The target was a bacterial protein containing a DUF3291 domain, and its partner was a 66-residue minibinder. Every structure and binding outcome described here came from computation, with nothing measured.

Target sequence: MFASVTRLRVRSLRYVPGFLWMTFLSQRQVVRAPEFVGGKLLIDARRTFWTLTAWGSERAMKAFRGSGPHAKVMPKLLEWCDEASYAHWISESDAIPSWPEAYEHLQSEGRLSRVAHPSRNHEAREFARPRLSPLIGQDLKPVRSSEGVSAR

Starting binder: SEEEEEEKEAEKLVAEFRKLIGDKIENEEVAEGFREALEIAMKLMDPKEALELFKKNFRKYAKEAQ

Computed backbone of the complex, before any changes:
Amino acid sequence: MFASVTRLRVRSLRYVPGFLWMTFLSQRQVVRAPEFVGGKLLIDARRTFWTLTAWGSERAMKAFRGSGPHAKVMPKLLEWCDEASYAHWISESDAIPSWPEAYEHLQSEGRLSRVAHPSRNHEAREFARPRLSPLIGQDLKPVRSSEGVSAR
Amino acid sequence: SEEEEEEKEAEKLVAEFRKLIGDKIENEEVAEGFREALEIAMKLMDPKEALELFKKNFRKYAKEAQ
């Protein structure tokens, strides 16, 4: 199972409505994406947004990332965010990774995405842990078309 | 309690927003998406400020949903 975690910090409250709207559109996109296994969202303090997705293949994740609403928001994130980072790994479990596991991957092998207005933490590759009791957490599940033939 | 008063105020502001967009967004799923996004924003900032930012931006983003 291919796992992807993304951590984005929105640099100003003025961009939050646009960011949240594009997140909603991206959620509609991802639940219909081929080979999407599942995922979850976490909104942490200080306008920090975590996305964790699991896929049948890296190719499927990249196809999602490069199309539709998600592709349209990528240029906007350059201006909207002052921290942007991600990590990818192969998970041997059938379960969606935990936030502590995703954070460990981000901390140990995370990469930076380009932002126009980087914070000091972004340039230093420093990431705060996600809170165990987030402001908002949400599970993402694929829209079923073959649930009757799939295991759990 | 203060939590109950805050929740009631947030619910009032969400209802105001939904009424505002009800005639301008025909797709109920899209309208619900805006409501959910506003509720989240109200947890991240002052609820009245969140509503004003959403009013200011909603036409742009509603077009992108269609």

The site comprised the target's helical residues L13, V16, P17, G18, L20, W21, F24, R28 and R32, strand residues I43, F49 and I136, and loop residues R47 and L135. The starting binder could not be placed on the target with confidence. Each mutant was built from and compared with the best design so far, called the parent sequence.

## Mutant 1: N57Q

N57Q lengthened an amide side chain in the binder's third helix by one methylene. With the parent unplaced, N57 had no known contacts. The mutant's predicted grip on the target was about the same as before. Its position also remained uncertain, so the extra reach was apparently insufficient to anchor the binder, and the parent was retained.

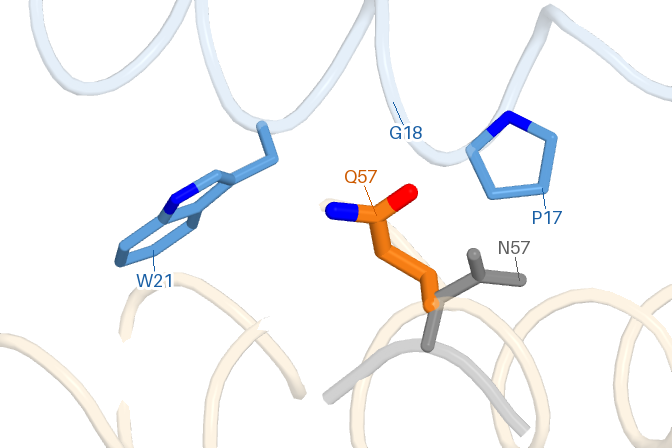
N57Q near target P17, G18 and W21, with the old side chain gray, the new one orange and target residues blue. The close-ups each come from a single predicted structure, whose polar contacts are dashed; the text goes by what most predictions agree on, which may be fewer bonds.

## Mutant 2: M45R/L53M

M45R put a positive charge in the binder's loop between the second and third helices, and L53M made a third-helix side chain more flexible. Neither original residue had assignable contacts. With both mutations, the complex was predicted to be less stable. No reliable binding mode emerged to explain the decline, and the pair was dropped.

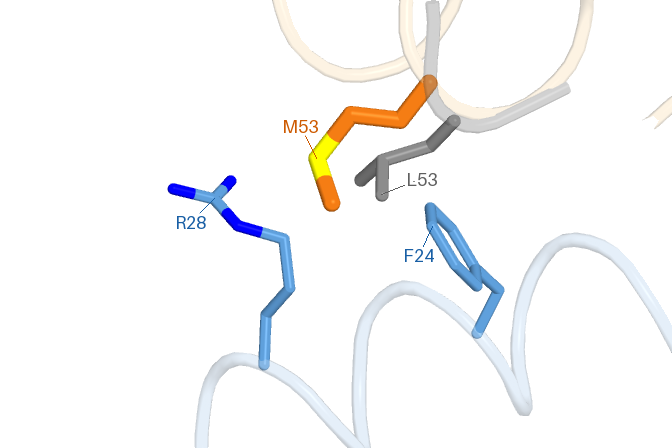
L53M with target F24 and R28, the old binder superimposed on the new pose.

## Mutant 3: V30I/Y61N

V30I enlarged a branched side chain in the binder's second helix, while Y61N replaced a third-helix ring with a small amide. The old contacts were again unknown. Relative to the parent sequence, the pair left the predicted association essentially unaltered.

The model did now define an interface: I30 lay against target W21 and R28, and N61 met W21 with a backbone hydrogen bond as well as packing. These contacts brought no clear advantage, so the parent stayed.

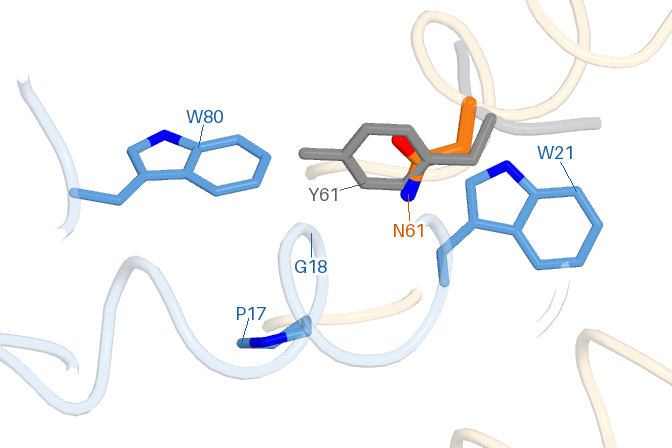
Y61N with target P17, G18, W21 and W80.

## Mutant 4: V30I/N57Q

V30I and N57Q were combined on the still unplaced starting binder. This mutant was predicted to hold the target more tightly, and it became the parent sequence.

I30 rested on target W21 and R28, while Q57 grazed P17, G18 and W21. Isoleucine's extra carbon plausibly helped cover the indole and the aliphatic stem of the arginine. Neither mutation had produced a gain in its earlier setting, however, so the benefit may have required both.

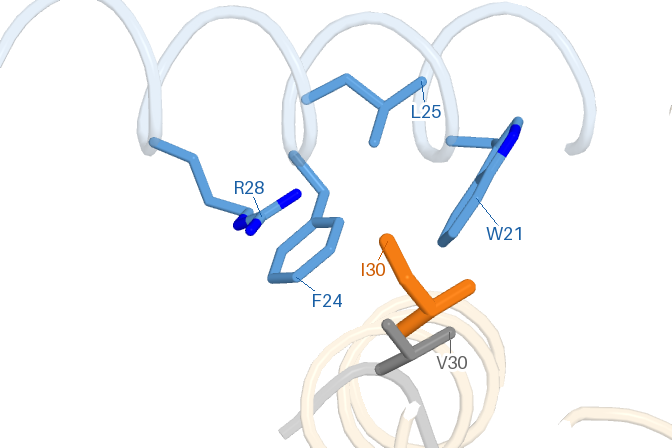
V30I with target W21, F24, L25 and R28.

## Mutant 5: A37G

A37G removed a methyl group in the binder's second helix that had touched target L20. The modelled complex became less stable, and the mutation was rejected. The binder could no longer be placed reliably. Glycine offers no side chain to bury and favors helix formation less than alanine, and either could have contributed.

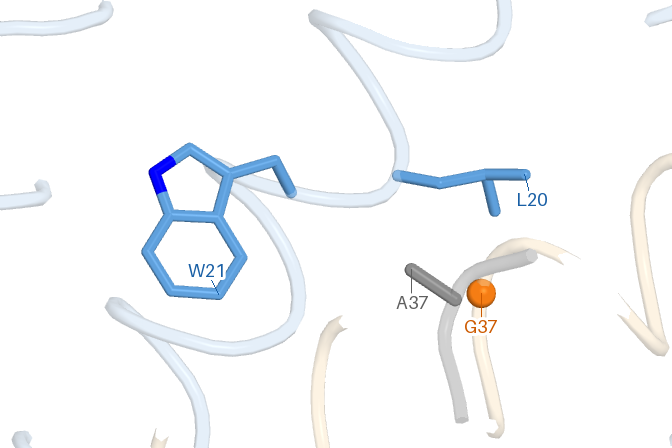
A37G with target L20 and W21.

## Mutant 6: A37L

A37L put a larger hydrophobic group where the binder's alanine had met target L20. The change strengthened the predicted association and was carried forward.

L37 kept the contact with L20 and also reached W21 and F24. These target residues lie together on one helical face, and leucine probably filled space among them that alanine had left empty, while still suiting the binder's helix.

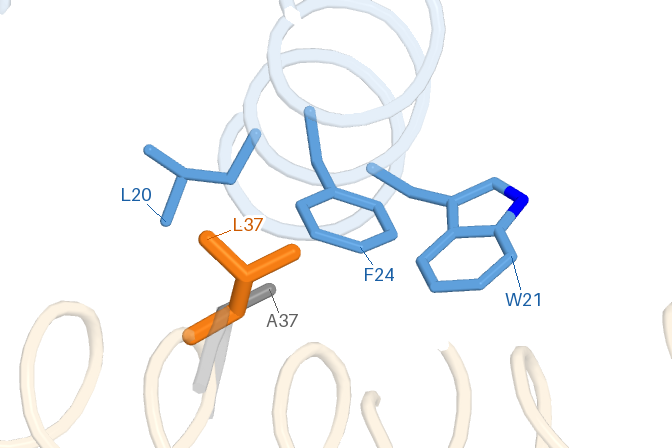
A37L with target L20, W21 and F24.

## Mutant 7: F54M

F54M exchanged a rigid ring in the binder's third helix, which had leaned on target P17, for a flexible thioether. The predicted grip tightened, and M54 joined the parent sequence. Methionine touched the same proline, so the contacts alone did not explain the gain. It may have fitted more easily against that ring or within the binder's own core.

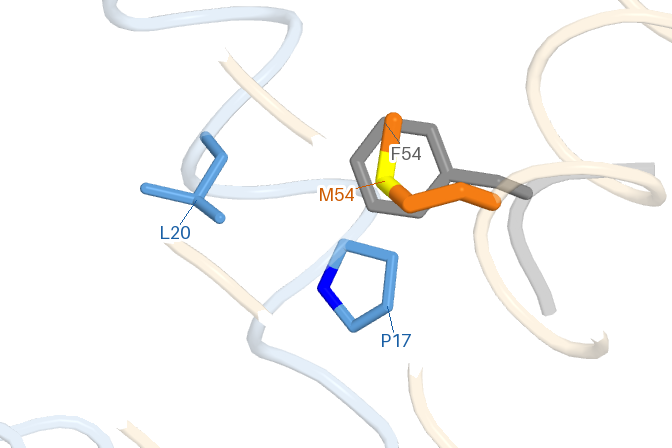
F54M with target P17 and L20.

## Mutant 8: L37F/M45F

L37F/M45F introduced two aromatic rings into the binder. L37 had contacted target L20, W21 and F24, and M45 had covered target L13 and V16. The resulting complex was expected to be far less stable and was set aside.

No dependable pose survived. Both positions remained hydrophobic, which suggested a problem of size or shape, although the two mutations could not be judged separately.

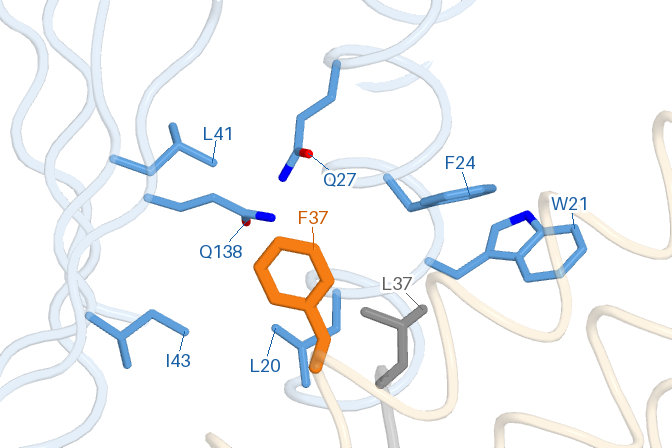
L37F with target L20, W21, F24, Q27, L41, I43 and Q138.

## Mutant 9: F34L/L37M/Y61F

F34L/L37M/Y61F altered three binder residues around target W21. F34 in the second helix and Y61 had each packed against it, while L37 also touched L20 and F24. Together the mutations greatly weakened the predicted association, and none was kept.

All three replacements retained their partners, and binder I40 and Q57 gained contacts with target I43 and P17, respectively. The contacts thus left the loss unexplained. Giving up the ring at 34 or the branching at 37 may have worsened the fit.

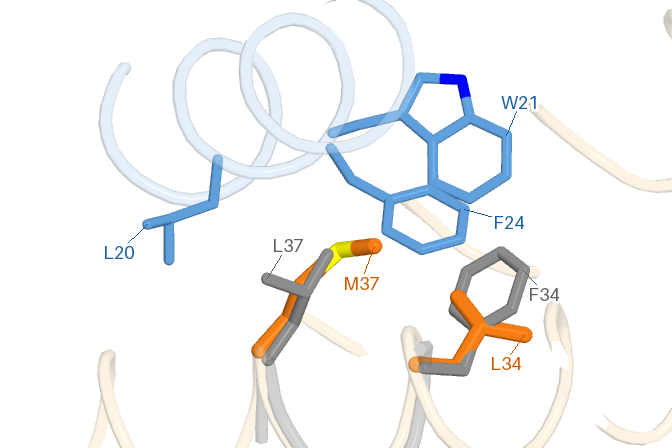
L37M and F34L with target L20, W21 and F24.

## Mutant 10: F34M/I40A

F34M/I40A changed two residues in the binder's second helix. F34 had rested on target W21, and I40 had bridged target L20 and I136. The mutant's computed grip was much looser, so the parent remained.

M34 still met W21, but A40 only brushed its two partners. Shortening isoleucine probably opened a gap between the target's helix and strand, though the missing ring at 34 may have been costly too.

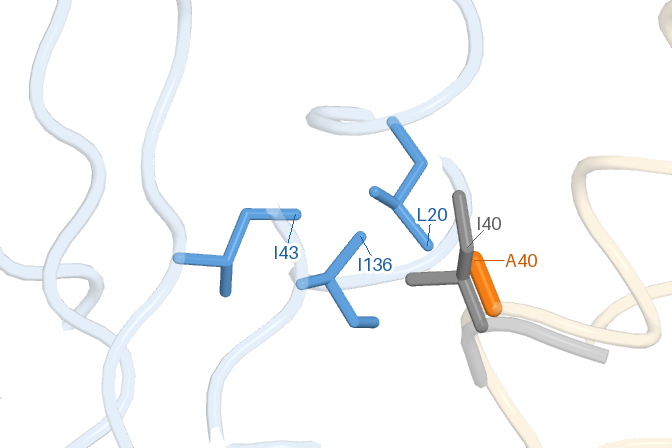
I40A with target L20, I43 and I136.

## Mutant 11: F34Y/L37A

F34Y added a hydroxyl to the binder's ring beside target W21, and L37A shortened the leucine spanning target L20, W21 and F24. The complex was predicted to be much less stable, and the pair was discarded.

Y34 packed against W21 and hydrogen-bonded to it, but A37 fell short of F24. Binder I30 and M45 also lost target F24 and V16, respectively, while binder A41, L53 and Q57 picked up target P17, R14 and G18. Since leucine had already outperformed alanine at 37, its removal was the likelier cause.

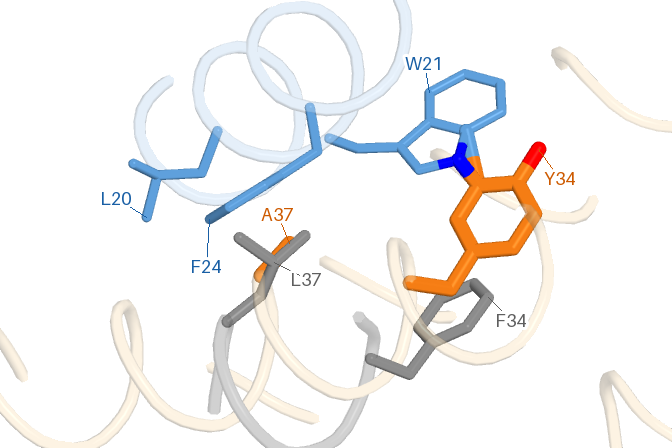
L37A and F34Y with target L20, W21 and F24.

## Mutant 12: L37P/M45E

L37P placed proline in the binder's second helix, at the contact with target L20, W21 and F24. M45E put a carboxylate where methionine had covered target L13 and V16. The predicted association weakened sharply, and neither mutation was adopted.

The binder's placement became uncertain. Proline interrupts helical hydrogen bonding, and a charge is costly to bury against aliphatic groups, so either could have been responsible.

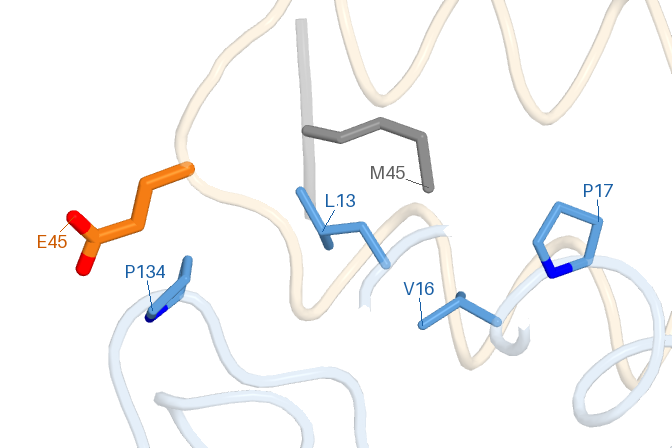
M45E with target L13, V16, P17 and P134, the mutant superimposed on the earlier design's pose.

## Mutant 13: A10K/L44I

A10K changed a residue in the binder's first helix that had no persistent target contact. L44I moved the branch point of a second-helix residue lying on target I43 and F49. The predicted hold on the target was tighter, and both mutations entered the parent sequence.

K10 made no lasting contact, I44 kept the same partners, and binder Q57 gained packing against target P17. Isoleucine may have matched the strand surface better, but an indirect effect of lysine could not be excluded.

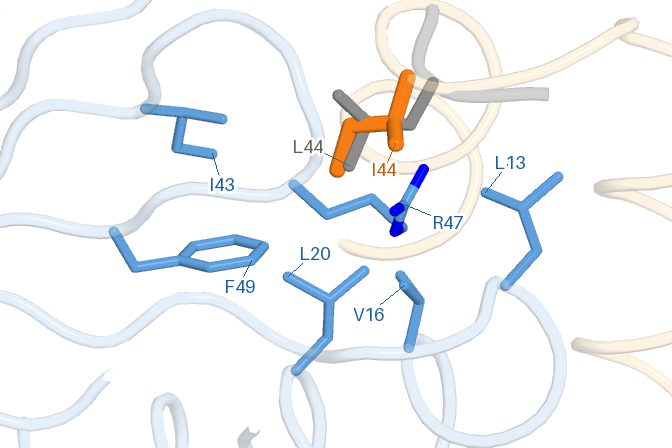
L44I with target L13, V16, L20, I43, R47 and F49.

## Mutant 14: A41E/E49K

A41E added an acid to the binder's second helix, where alanine had grazed target L20. E49K reversed a third-helix charge that had lightly touched target L13. With this pair, the modelled complex was far less stable, and the parent was kept.

E41 pressed against target P17 and L20, and K49 had no persistent partner. Binder I30 lost target F24 and R28, and binder I40 lost target L20. A carboxylate wedged against nonpolar groups may have displaced the helix, although the charge reversal was not tested alone.

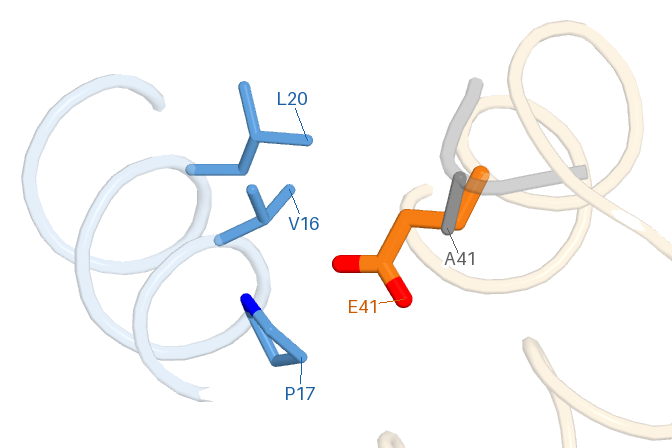
A41E with target V16, P17 and L20.

## Mutant 15: F34E

F34E replaced the binder's phenyl ring against target W21 with an acidic side chain. This single change greatly weakened the predicted association and was rejected.

E34 still touched W21, while binder Q57 shifted from W21 to target G18. Glutamate probably covered the indole poorly and paid a penalty for shedding water. A retained contact was evidently no guarantee of suitable chemistry.

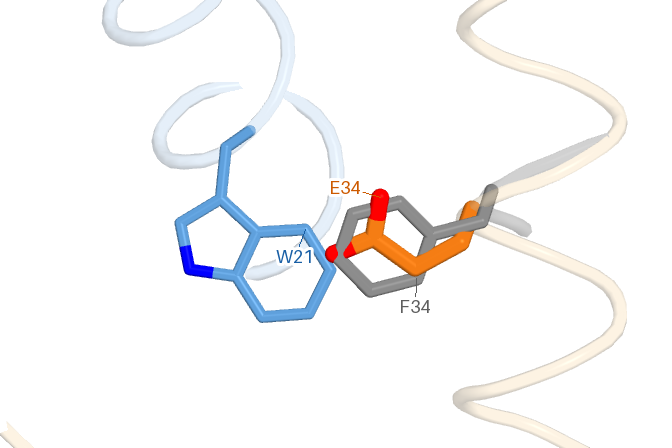
F34E with target W21.

## Mutant 16: D23E/F34Y/Y61N

D23E lengthened an acid in the binder's first helix that had no stable target contact. F34Y and Y61N changed two binder rings that had both packed against target W21. The mutant was predicted to grip more tightly and became the parent sequence.

Y34 and N61 both stayed on W21, and E23 remained without a regular partner. Binder I30 and Q57 left W21, with Q57 gaining target G18. No mutation could be credited individually, but tyrosine was evidently acceptable at 34 in this setting, supporting the inference that L37A had undermined mutant 11.

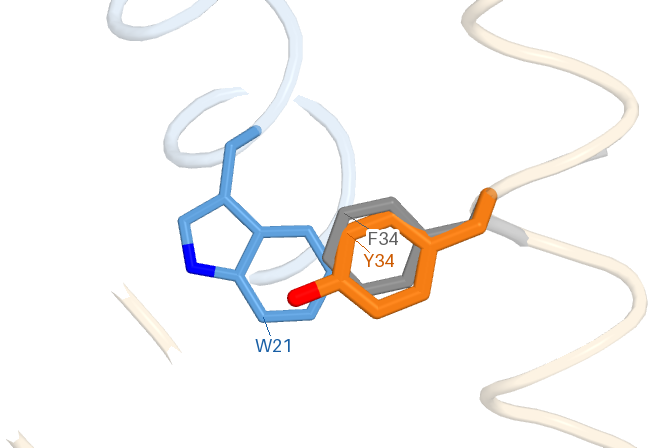
F34Y with target W21.

## Mutant 17: I44W/L53F

I44W/L53F enlarged two aliphatic binder residues into aromatic ones. In the current parent, I44 lay on target F49 and L53 on target P17. The complex was expected to be much less stable, and both mutations were dropped. The model gave no trustworthy pose. One or both rings may have been too bulky to let the helices settle onto the target.

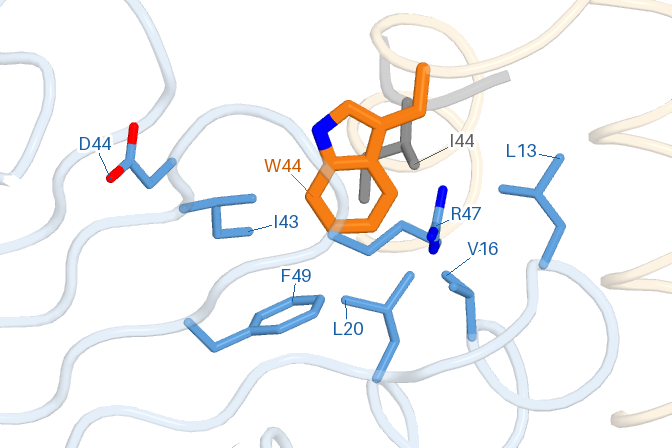
I44W with target L13, V16, L20, I43, D44, R47 and F49.

## Mutant 18: L37F/E49Y

L37F/E49Y placed rings where binder L37 had met target L20, W21 and F24 and binder E49 had skimmed target L13. The predicted association was far weaker than the parent's, so the pair was rejected.

F37 kept all three partners, Y49 packed against L13, and binder I40 gained target I43. These contacts did not account for the decline. Phenylalanine at 37 had now appeared in two poor mutants, suggesting an awkward fit, though it was never tested alone.

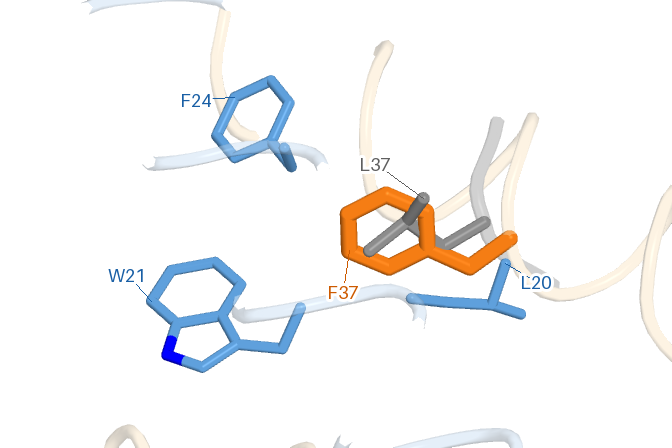
L37F with target L20, W21 and F24.

## What the target favored

The best design was mutant 16, carrying A10K/D23E/V30I/F34Y/A37L/L44I/F54M/N57Q/Y61N. It had a confidently modelled interface and was predicted to bind far better than the starting sequence.

Final binder: SEEEEEEKEKEKLVAEFRKLIGEKIENEEIAEGYRELLEIAMKIMDPKEALELMKKQFRKNAKEAQ

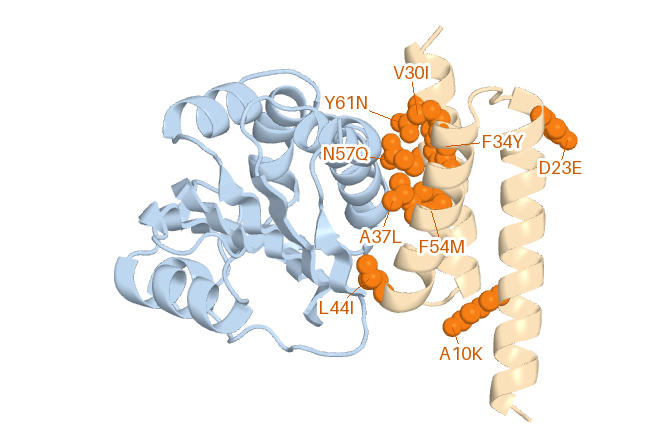
The final complex, with the target pale blue, the binder pale orange and side chains that differ from the start shown as orange spheres.

The predictions favored a closely fitted hydrophobic face on the binder's second and third helices. The best evidence was for leucine at binder position 37, against target L20, W21 and F24, and methionine at 54, against target P17, since each helped as a single mutation. An aromatic ring at 34, phenylalanine or tyrosine, appeared to suit target W21, whereas glutamate did not.

Medium-sized nonpolar side chains extended this face, although their individual contributions were unresolved. Binder I30 met target F24, I40 met L20 and I136, I44 met F49, M45 met L13 and V16, and L53 met P17. Polar binder residues completed the modelled interface: E29 formed a salt bridge with target R28, Q57 hydrogen-bonded to the backbone of target G18, K43 packed against target I136, and N61 lay on target W21.

The predictions argued against glycine or alanine at binder position 37 and acid at 34. More tentatively, because these came in combinations, they disfavored proline or methionine at 37, truncation at 40, charge at 41 or 45, and aromatic bulk at 37, 44, 45 or 53. Throughout, matching the shape and chemistry of the target's surface appeared to matter more than adding contacts.